# Around an Exposed Tryptophan: An Antibody on Ricesleeper

A tryptophan, broad, flat and greasy, lies on a strand of this target, among other strand residues that are mostly hydrophobic. Around that strand surface sit a helix carrying lysine, leucine and histidine, and loops that offer polar backbone. What should an antibody place against each part?

The target is zinc finger BED domain-containing protein ricesleeper, from flowering plants. The binder is an antibody Fv, a heavy and a light variable domain. Every structure and binding effect described here is computed; none is measured. Residues are numbered straight along each chain, not by an antibody scheme.

Target sequence: MYQDYKLKLKSDLATHRVCLTTDTWASCQNINYMVITAHFVDDDWNLHRRVLNFCVIANHKGNSIGKLLEHCLLEWGVEKLITITADNATTNTVAIDYLKNKMKHWTMAKMVL

Starting design, the first "current lead": VH: QVQLQQSGPGLVKPSGTLSLTCAVSGASISSYAQWSWVRQSPGRGLEWIGGIIVGRGTQYSPSLKSRVTMSVDQPKNQFSLHLTSVTAADTAVYYCARREGPLSYWGQGTLVTVSS VL: DIQLTQSPSSLSVSVGDRVTITCRASQAIYILLAWYQQKPGKAPKLLLYAADNLKSGVPSRFSGSGSGTDFTLTISSLQPEDFATYYCQHDSFSQFFGGGTKVEIK

In silico complex, binder last:
């Protein structure tokens, strides 16, 4: 039987409380990108740190970080998001406000932001 | 400047194991980047095989997951591909690549032929 | 998994023509779409990222557009060196590619 990393991780992210962290980087080719990492505790009390994506930042498309996080949450099926931690407080606030507005009608886990 | 240099045999017998190595210069294998393998055949175009971020995670293509492993040799600044139980359908040009956002750096490619 | 459908699969065109290649994603991928050019015997070469961002050193006759599911690569005036195969790719951890579009001389 296959063990698909993406399918198993999606299942874990859908069933556990998840915290996200983000880091921003400039590549060697001067392309700005964001690493999005999920943190959760499994049923055996093991802490997991899993990279969800390496996403480019499109600064000319307003609220790029909030839109990247929304896309990432939808792609991976995160249902119990606890926190999002970023290295910039202003960026964090704008992204959180965007996500709160977009997630008002999500029927799954309550979002604690 | 980041450079990726591939090595490994270009001929593999059916049911054998395909093994390729990618040597990285100009950047640490431990940097925040995904180290990927991609293959290309006339019938299927470009096909992602898998990717690894050192210390963070590994993912394989669903179609190959049962037969593929990737590994990292941090002291040698290298990463490797192993594909088991090969058939003629695995004949392709194999590329290693570095992803930091898009796939920005590619190895030179290795044609691997599966033949008796 | 996300499927990318490129069209057309091939084009027969002349130098100076405007070329348009499309890529459709099976579900919304925001702007996380890259375009690559590949010539025979060589590795793919990055042209555009984040749908419409031109990589440094790529000629300005190349442009991209789109977000969500529908994306377009345009070559405003085809040059002899532009005959190649073009691939779209979802810029995600799982790096799925389109089937390619071969641009050939008429």
């Amino acid at each position: 039987m296959y063990q698909d990393y993406k399918l198993k991780l999606k299942s874990d992210l859908a069933t556990h409380r998840v915290c996200l962290t983000t880091d921003t980087w400039a590549s060697c080719q001067n392309i700005n990108y964001m690493v999005i990492t999920a943190h959760f505790v499994d049923d055996d009390w093991n802490l997991h740190r899993r990279v969800l994506n390496f996403c480019v930042i499109a600064n000319h498309k307003g609220n790029s970080i909030g839109k990247l996080l929304e896309h990432c949450l939808l792609e991976w099926g995160v249902e119990k998001l606890i926190t999002i931690t970023a290295d910039n407080a202003t960026t964090n606030t704008v992204a959180i406000d965007y996500l709160k507005n977009k997630m008002k009608h999500w029927t799954m886990a309550k979002m604690v932001l | 400047q980041v450079q990726l240099q591939q090595s490994g045999p270009g001929l593999v017998k059916p049911s054998g194991t395909l093994s390729l190595t990618c040597a990285v210069s100009g950047a640490s294998i431990s940097s925040y980047a995904q180290w990927s393998w991609v293959r290309q055949s006339p019938g299927r175009g470009l096909e992602w095989i898998g990717g690894i971020i050192v210390g963070r995670g590994t993912q394989y293509s669903p179609s190959l997951k049962s037969r593929v492993t990737m590994s990292v040799d941090q002291p040698k600044n290298q990463f490797s591909l192993h594909l088991t139980s090969v058939t003629a359908a695995d004949t392709a040009v194999y590329y290693c690549a570095r992803r930091e956002g898009p796939l920005s750096y590619w190895g030179q490619g290795t044609l691997v032929t599966v033949s008796s | 998994d996300i499927q990318l459908t490129q069209s057309p699969s091939s084009l027969s065109v002349s130098v100076g023509d405007r070329v348009t290649i499309t890529c459709r994603a099976s579900q919304a991928i925001y702007i996380l779409l890259a375009w690559y050019q590949q010539k025979p015997g060589k590795a793919p070469k990055l042209l555009l990222y984040a749908a419409d961002n031109l990589k440094s050193g790529v000629p300005s006759r190349f442009s991209g557009s789109g977000s969500g599911t529908d994306f377009t690569l345009t070559i405003s005036s085809l040059q002899p060196e532009d005959f190649a195969t073009y691939y779209c790719q979802h810029d995600s951890f799982s790096q799925f590619f389109g089937g390619g579009t071969k641009v050939e001389i008429k």

The tryptophan is the target's Trp25. In the starting model, heavy Tyr32 rests on it, heavy Arg99 grips the target's Asn53 and Phe54, and the light chain covers the helix around the target's Leu68 and His71.

## Light loop one and heavy loop two

What do light p.Leu32Val and light p.Lys55Arg together do to the binder's affinity for the target?

Result: They lower it, by a large predicted margin, and the current lead stays. Light Leu32, in the first light loop, fits against the target's Cys55, Leu68 and His71. Light Lys55, in the second, only grazes the target's Gln29. Valine is shorter than leucine, so it may fill this greasy pocket less well. The mutant's own pose is too uncertain to read, and the swaps are not separated.

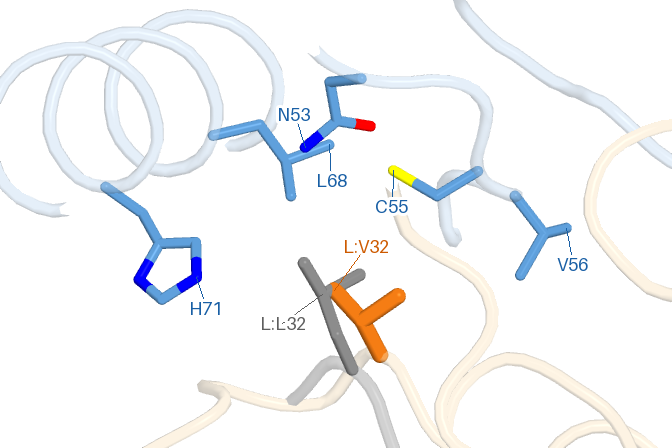
Light p.Leu32Val near the target's Cys55, Leu68 and His71, with the old side chain gray, the new one orange and the target blue. In every panel, a dashed line is a polar contact in that particular model; a bond that most other predictions lack is treated as absent in the text.

Would heavy p.Ile53Asn with heavy p.Gln59Thr strengthen how the binder grips the target?

Result: No, the pair is predicted to weaken the grip greatly, so the lead is unchanged. Both residues belong to the second heavy loop. Heavy Ile53 covers the target's Phe54, while heavy Gln59 has no steady contact. Asparagine is polar, probably a poor partner for that phenylalanine. No trustworthy contacts emerge for the mutant, and the threonine's share is unknown.

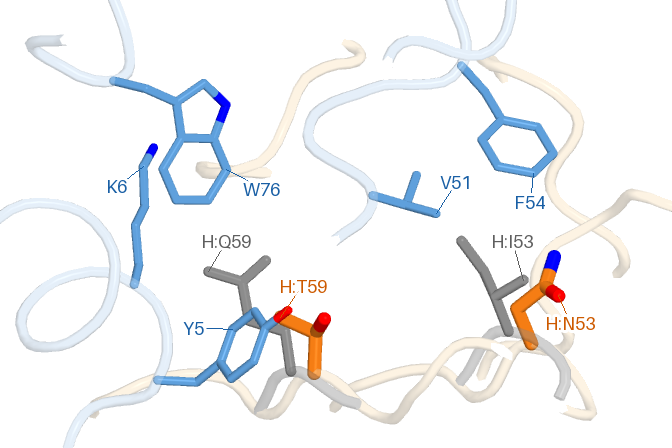
Heavy p.Ile53Asn and p.Gln59Thr, laid onto the earlier design's pose, near the target's Val51 and Phe54.

## The strand edge

Describe how the heavy p.Tyr105Thr, light p.Tyr49Phe variant binds the target compared with the current lead.

Result: It is predicted to bind more weakly, and the lead holds its place. Heavy Tyr105, late in the third heavy loop, lies over the target's Cys28 and Gln29. Light Tyr49, a framework residue, covers the target's Ile31 and Val56. Threonine has no ring, so it may give up surface at Cys28 and Gln29; phenylalanine differs from tyrosine only by the missing hydroxyl. The new contacts cannot be read reliably, nor can the loss be divided between the swaps.

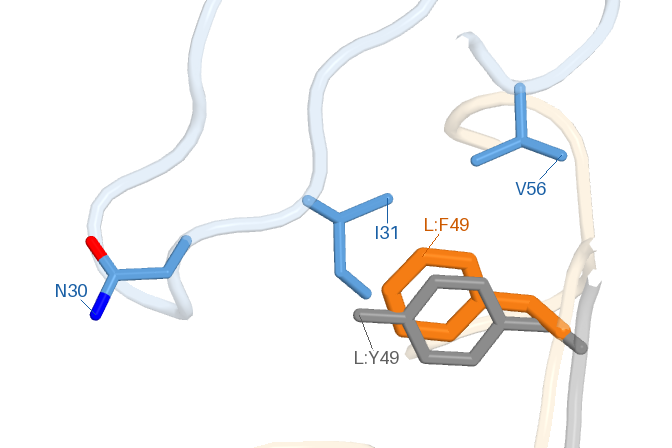
Light p.Tyr49Phe near the target's Ile31 and Val56.

What does light p.Ala50Ser, on its own, do to the binder's affinity for the target?

Result: It lowers it substantially, by prediction, and the lead stays put. Light Ala50, in the second light loop, sits against the target's Val56. Serine is nearly the same size but carries a polar hydroxyl, which may suit a valine less well than a plain methyl does. The mutant's modelled pose is not firm enough to test that idea.

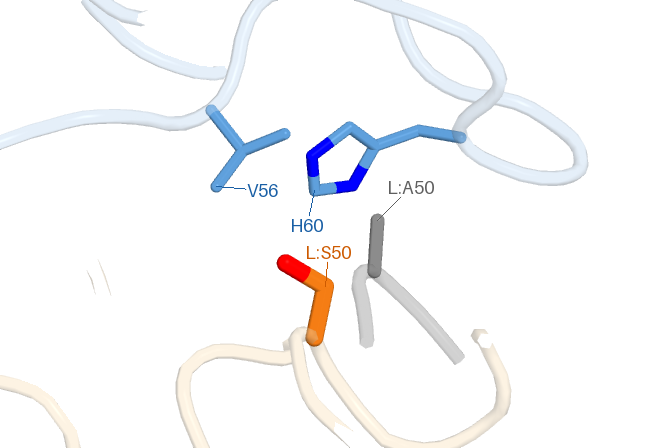
Light p.Ala50Ser near the target's Val56 and His60.

Would heavy p.Arg56Tyr strengthen how the binder grips the target?

Result: Yes, it is predicted to strengthen binding, and this mutant becomes the current lead. Position 56 is in the second heavy loop. Arginine there touches the target's Val51, and tyrosine touches the same residue. A neutral ring may suit valine better than a charged chain. The contacts do not fully explain the gain, since the backbone hydrogen bond from light Phe93 to the target's Asn53 disappears from the model.

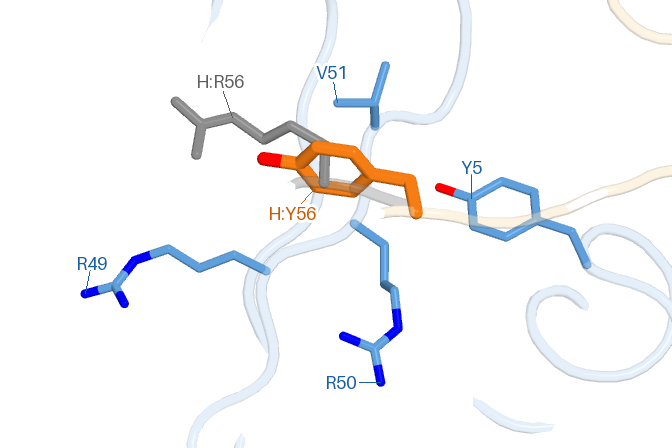
Heavy p.Arg56Tyr near the target's Arg49 and Val51.

## Heavy loop three and its light-chain neighbors

Describe how the heavy p.Gly101Pro, light p.Tyr30Met variant binds the target compared with the current lead.

Result: Much more weakly, according to the prediction, so the tyrosine-56 lead remains. Heavy Gly101, in the third heavy loop, lightly brushes the target's Tyr33, Phe54 and Val56. Light Tyr30 covers the target's Lys67, Leu68 and His71. Proline is stiffer than glycine, and methionine lacks tyrosine's ring, but nothing here shows which swap is costly. The mutant's contacts are unresolved.

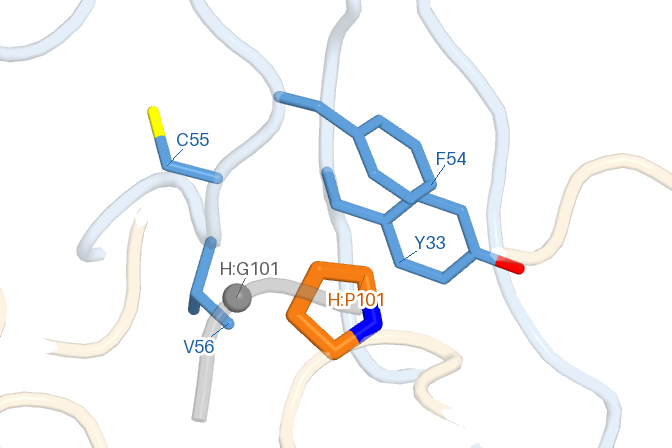
Heavy p.Gly101Pro near the target's Tyr33, Phe54, Cys55 and Val56.

What does heavy p.Glu100His do to the binder's affinity for the target?

Result: It lowers it, with a large predicted loss, and the lead is kept. In the lead, heavy Glu100 hydrogen-bonds to the target's Ser27 and lies against Ser27 and Tyr33. Histidine gives up the acid's negative charge, which may weaken that polar contact. Its actual placement is unclear in the model.

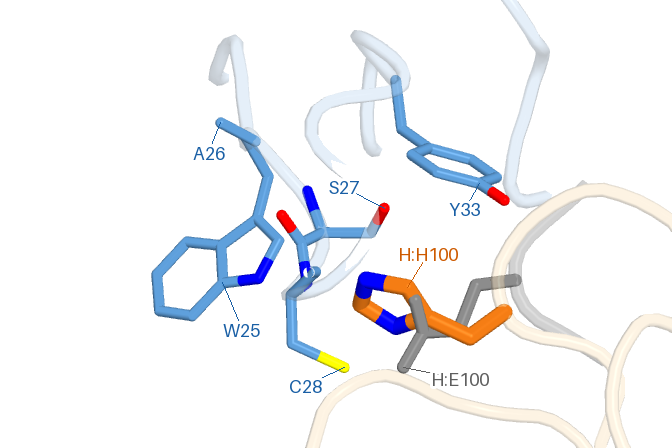
Heavy p.Glu100His, laid onto the earlier design's pose, near the target's Ser27 and Tyr33.

Would heavy p.Tyr56Phe with light p.Tyr30Arg strengthen how the binder grips the target?

Result: No, the grip is predicted to become far weaker, and the lead does not move. Heavy Tyr56 rests on the target's Val51, and phenylalanine removes only its hydroxyl. Light Tyr30 meets the helix at the target's Lys67, Leu68 and His71. Arginine would bring positive charge close to that lysine, so repulsion is a reasonable suspicion. Still, the two swaps arrive together, without a dependable pose.

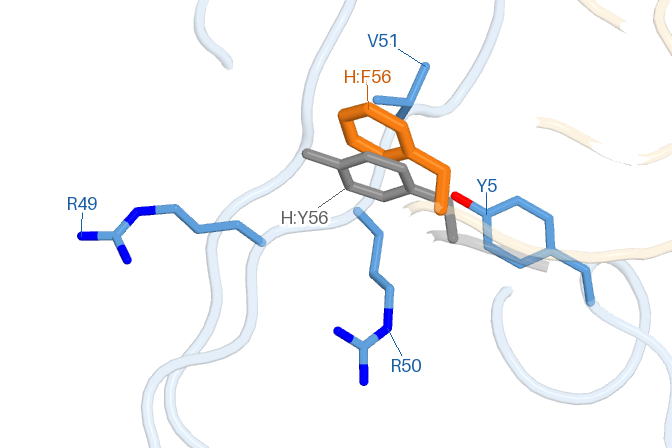
Heavy p.Tyr56Phe, laid onto the earlier design's pose, near the target's Arg49 and Val51.

Describe how the light p.Ala28Gly, light p.Ser92Thr variant binds the target compared with the current lead.

Result: It is predicted to bind far more weakly, leaving the lead in place. Light Ala28, in the first light loop, has slight contact with the target's His71. Light Ser92, in the third, hydrogen-bonds to the target's Glu75. Threonine keeps the hydroxyl but adds a methyl, which may crowd that spot. The model gives no reliable view of the result, and glycine's part cannot be excluded.

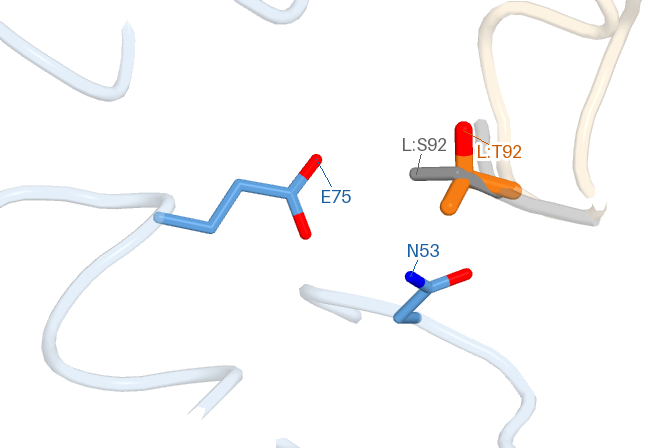
Light p.Ser92Thr, laid onto the earlier design's pose, near the target's Asn53 and Glu75.

What does heavy p.Glu100Val do to the binder's affinity for the target?

Result: It lowers it, again by a large predicted margin, and the lead stands. The starting contacts are the same as for the histidine mutant: a hydrogen bond to the target's Ser27, and contact with Ser27 and Tyr33. Valine's side chain cannot hydrogen-bond, so losing that link is a likely part of the cost, although the new pose is unsettled.

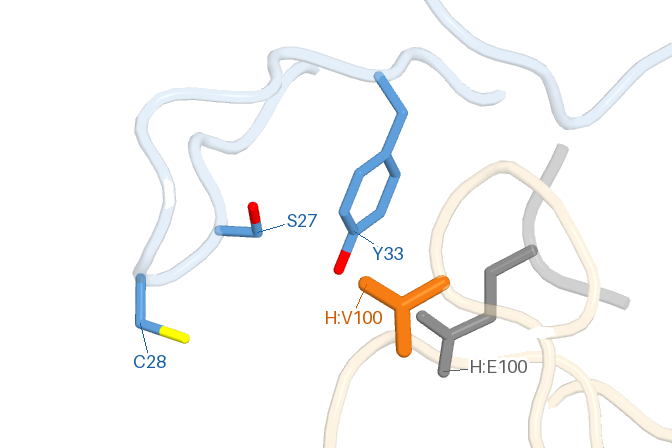
Heavy p.Glu100Val near the target's Ser27, Cys28 and Tyr33.

## The first loops of both chains

Would light p.Tyr30Met with light p.Ile31Tyr strengthen how the binder grips the target?

Result: Yes, binding is predicted to improve, and the double mutant becomes the current lead. Methionine at light 30 keeps tyrosine's contacts with the target's Lys67, Leu68 and His71. Light Ile31 touches only the target's Ala58. Tyrosine there hydrogen-bonds to the backbone of the target's Val56 and Ala58 and also meets Lys61 and Leu68. Its mix of ring and hydroxyl plausibly suits this mixed surface. The added contacts are at 31, but neither swap is tested alone.

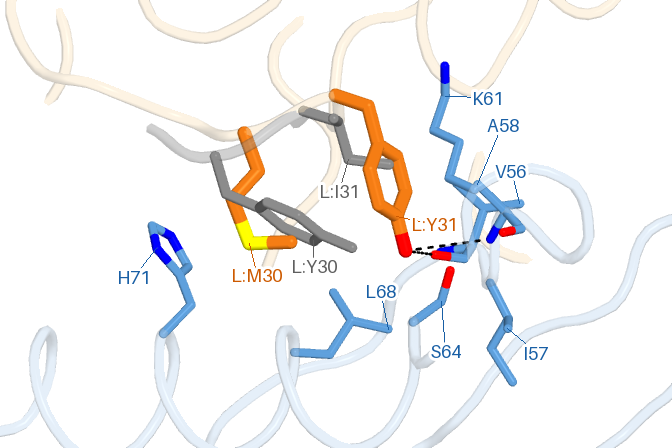
Light p.Ile31Tyr and p.Tyr30Met near the target's Val56, Ala58, Lys61, Leu68 and His71.

Describe how the heavy p.Tyr32Phe, light p.Tyr31His variant binds the target compared with the current lead.

Result: More weakly, by prediction, so the lead is retained. Heavy Phe32 keeps both contact with the target's Trp25 and the backbone hydrogen bond to Tyr33. Light His31 keeps its bond to the backbone of the target's Val56 but loses the one to Ala58, along with contact at Lys61. Histidine's smaller ring may reach less of this surface. Heavy Ile53 and Tyr56 also lose touch with Trp25, so the cause remains shared.

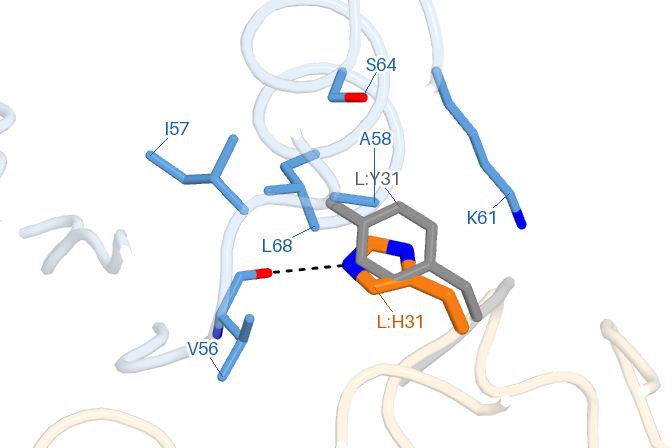
Light p.Tyr31His near the target's Val56, Ala58, Lys61 and Leu68.

## The center of heavy loop three

What does heavy p.Gly101Trp do to the binder's affinity for the target?

Result: It lowers it greatly, the model predicts, and the lead is unchanged. Glycine lightly touches the target's Tyr33, Phe54, Cys55 and Val56. Tryptophan gains a hydrogen bond to the target's Ser27 and contact with Gln29, Ile31, Tyr33 and Val56. Elsewhere, heavy Gln34 leaves Phe54, heavy Ile53 leaves Trp25, and heavy Tyr56 loses its hydrogen bond to Asp23. The large side chain probably disturbs its neighbors more than it helps.

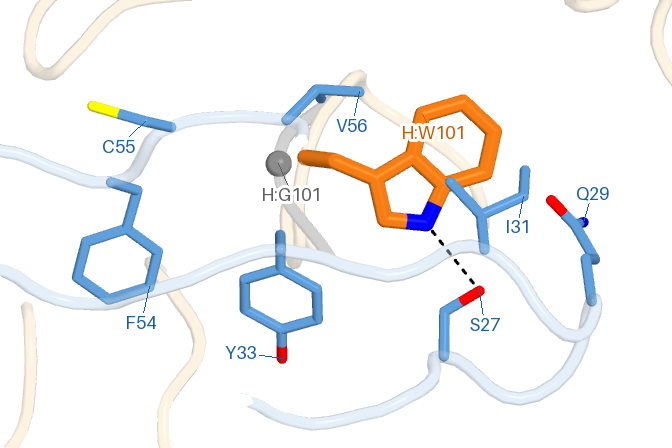
Heavy p.Gly101Trp near the target's Ser27, Gln29, Ile31, Tyr33 and Val56.

Would heavy p.Ile53Phe with heavy p.Glu100Trp strengthen how the binder grips the target?

Result: No, the pair is predicted to weaken it greatly, and the lead survives. Heavy Phe53 keeps the target's Phe54 and gains Val35 and Val51, but gives up Trp25. Heavy Trp100 reaches Trp25, Tyr33 and Phe54, yet leaves Ser27. The model also drops heavy Tyr32's backbone bond to Tyr33 and heavy Tyr56's bond to Asp23. Added bulk may push these partners away; which swap does so is unknown.

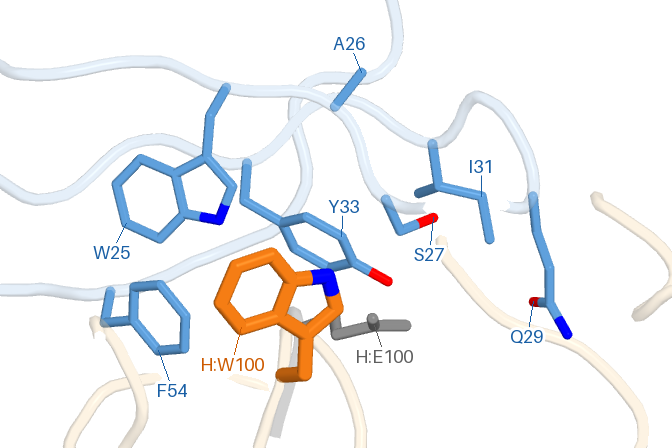
Heavy p.Glu100Trp near the target's Trp25, Ser27, Tyr33 and Phe54.

Describe how the heavy p.Tyr32Pro, heavy p.Gly101Pro variant binds the target compared with the current lead.

Result: It is predicted to bind more tightly, and it takes over as the current lead. Heavy Pro32 keeps the contact with the target's Trp25 and the backbone hydrogen bond to Tyr33. Heavy Pro101 sits firmly against Tyr33, Phe54, Cys55 and Val56, where glycine made only light contact. Its compact, nonpolar ring plausibly suits that patch. Heavy Glu100 loses Ser27 and Tyr33 in exchange. The same proline at 101 appears earlier in a losing pair, on a different lead, so its separate value stays open.

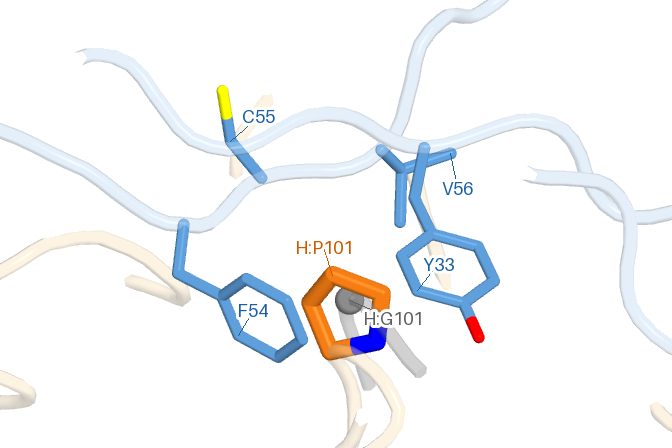
Heavy p.Gly101Pro near the target's Tyr33, Phe54, Cys55 and Val56.

## Heavy position 56 and light position 92

What do heavy p.Tyr56Val and light p.Ser92Thr together do to the binder's affinity for the target?

Result: They lower it, with a large predicted loss, and the double-proline lead stays. Heavy Tyr56 now hydrogen-bonds to the target's Asp23 and lies against Asp23, Trp25, Val35 and Arg49. Valine, smaller and without a hydroxyl, keeps only faint contact with Arg49 and Val51. Light Ser92 hydrogen-bonds to the target's Asn53, a bond threonine does not retain. Both changes could contribute.

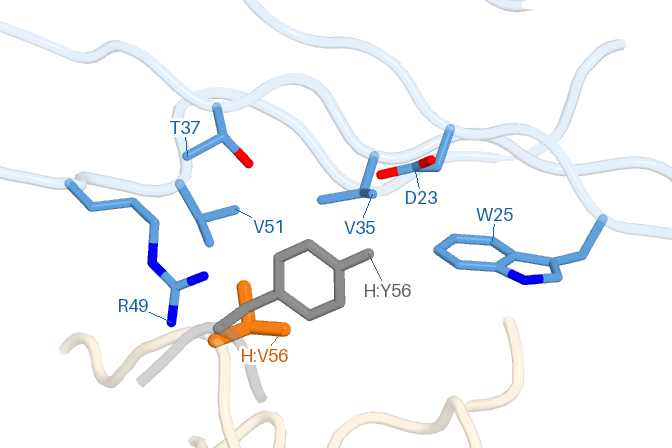
Heavy p.Tyr56Val near the target's Asp23, Trp25, Val35, Arg49 and Val51.

## The final design

The best design carries heavy Pro32, Tyr56 and Pro101, and light Met30 and Tyr31. It is predicted to bind far better than the start, with moderate confidence in its modelled interface.

Final design: VH: QVQLQQSGPGLVKPSGTLSLTCAVSGASISSPAQWSWVRQSPGRGLEWIGGIIVGYGTQYSPSLKSRVTMSVDQPKNQFSLHLTSVTAADTAVYYCARREPPLSYWGQGTLVTVSS VL: DIQLTQSPSSLSVSVGDRVTITCRASQAIMYLLAWYQQKPGKAPKLLLYAADNLKSGVPSRFSGSGSGTDFTLTISSLQPEDFATYYCQHDSFSQFFGGGTKVEIK

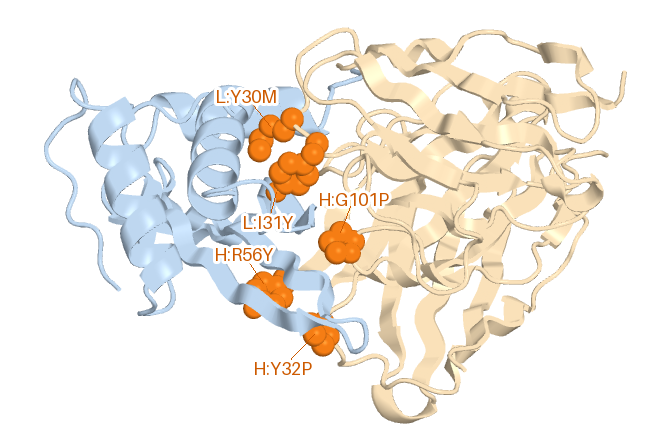
The whole final complex, with the target pale blue, the binder pale orange and the side chains that differ from the start shown as orange spheres.

## What this target wants from a binder

The predictions favor a neutral tyrosine at heavy 56, where its ring can meet the target's Trp25 and its hydroxyl can reach Asp23. The gain over arginine is isolated; the losses with phenylalanine and valine come in pairs.

Along the strand holding the target's Phe54, Cys55 and Val56, they favor compact, nonpolar side chains. Light Ala50 is best left alone, since serine alone costs a great deal. At heavy 101, tryptophan alone is too much, while proline has won in one pair and lost in another. Heavy Ile53 is safest kept, though both of its replacements were tested with partners.

Toward the helix and its neighboring loop, a tyrosine at light 31 looks useful for reaching backbone and greasy surface together. Methionine at light 30 is acceptable in the best design, and positive charge beside the target's Lys67 is a doubtful choice. Light Ser92 is also worth keeping, as threonine sits in two losing pairs.

Heavy Glu100 deserves caution. Histidine and valine each cost much alone, yet the final model no longer shows its earlier contacts, so its role there is unclear. Above all, the predictions warn against judging a swap by the contacts it adds: bulky tryptophans gain several here, and their mutants still fall well behind.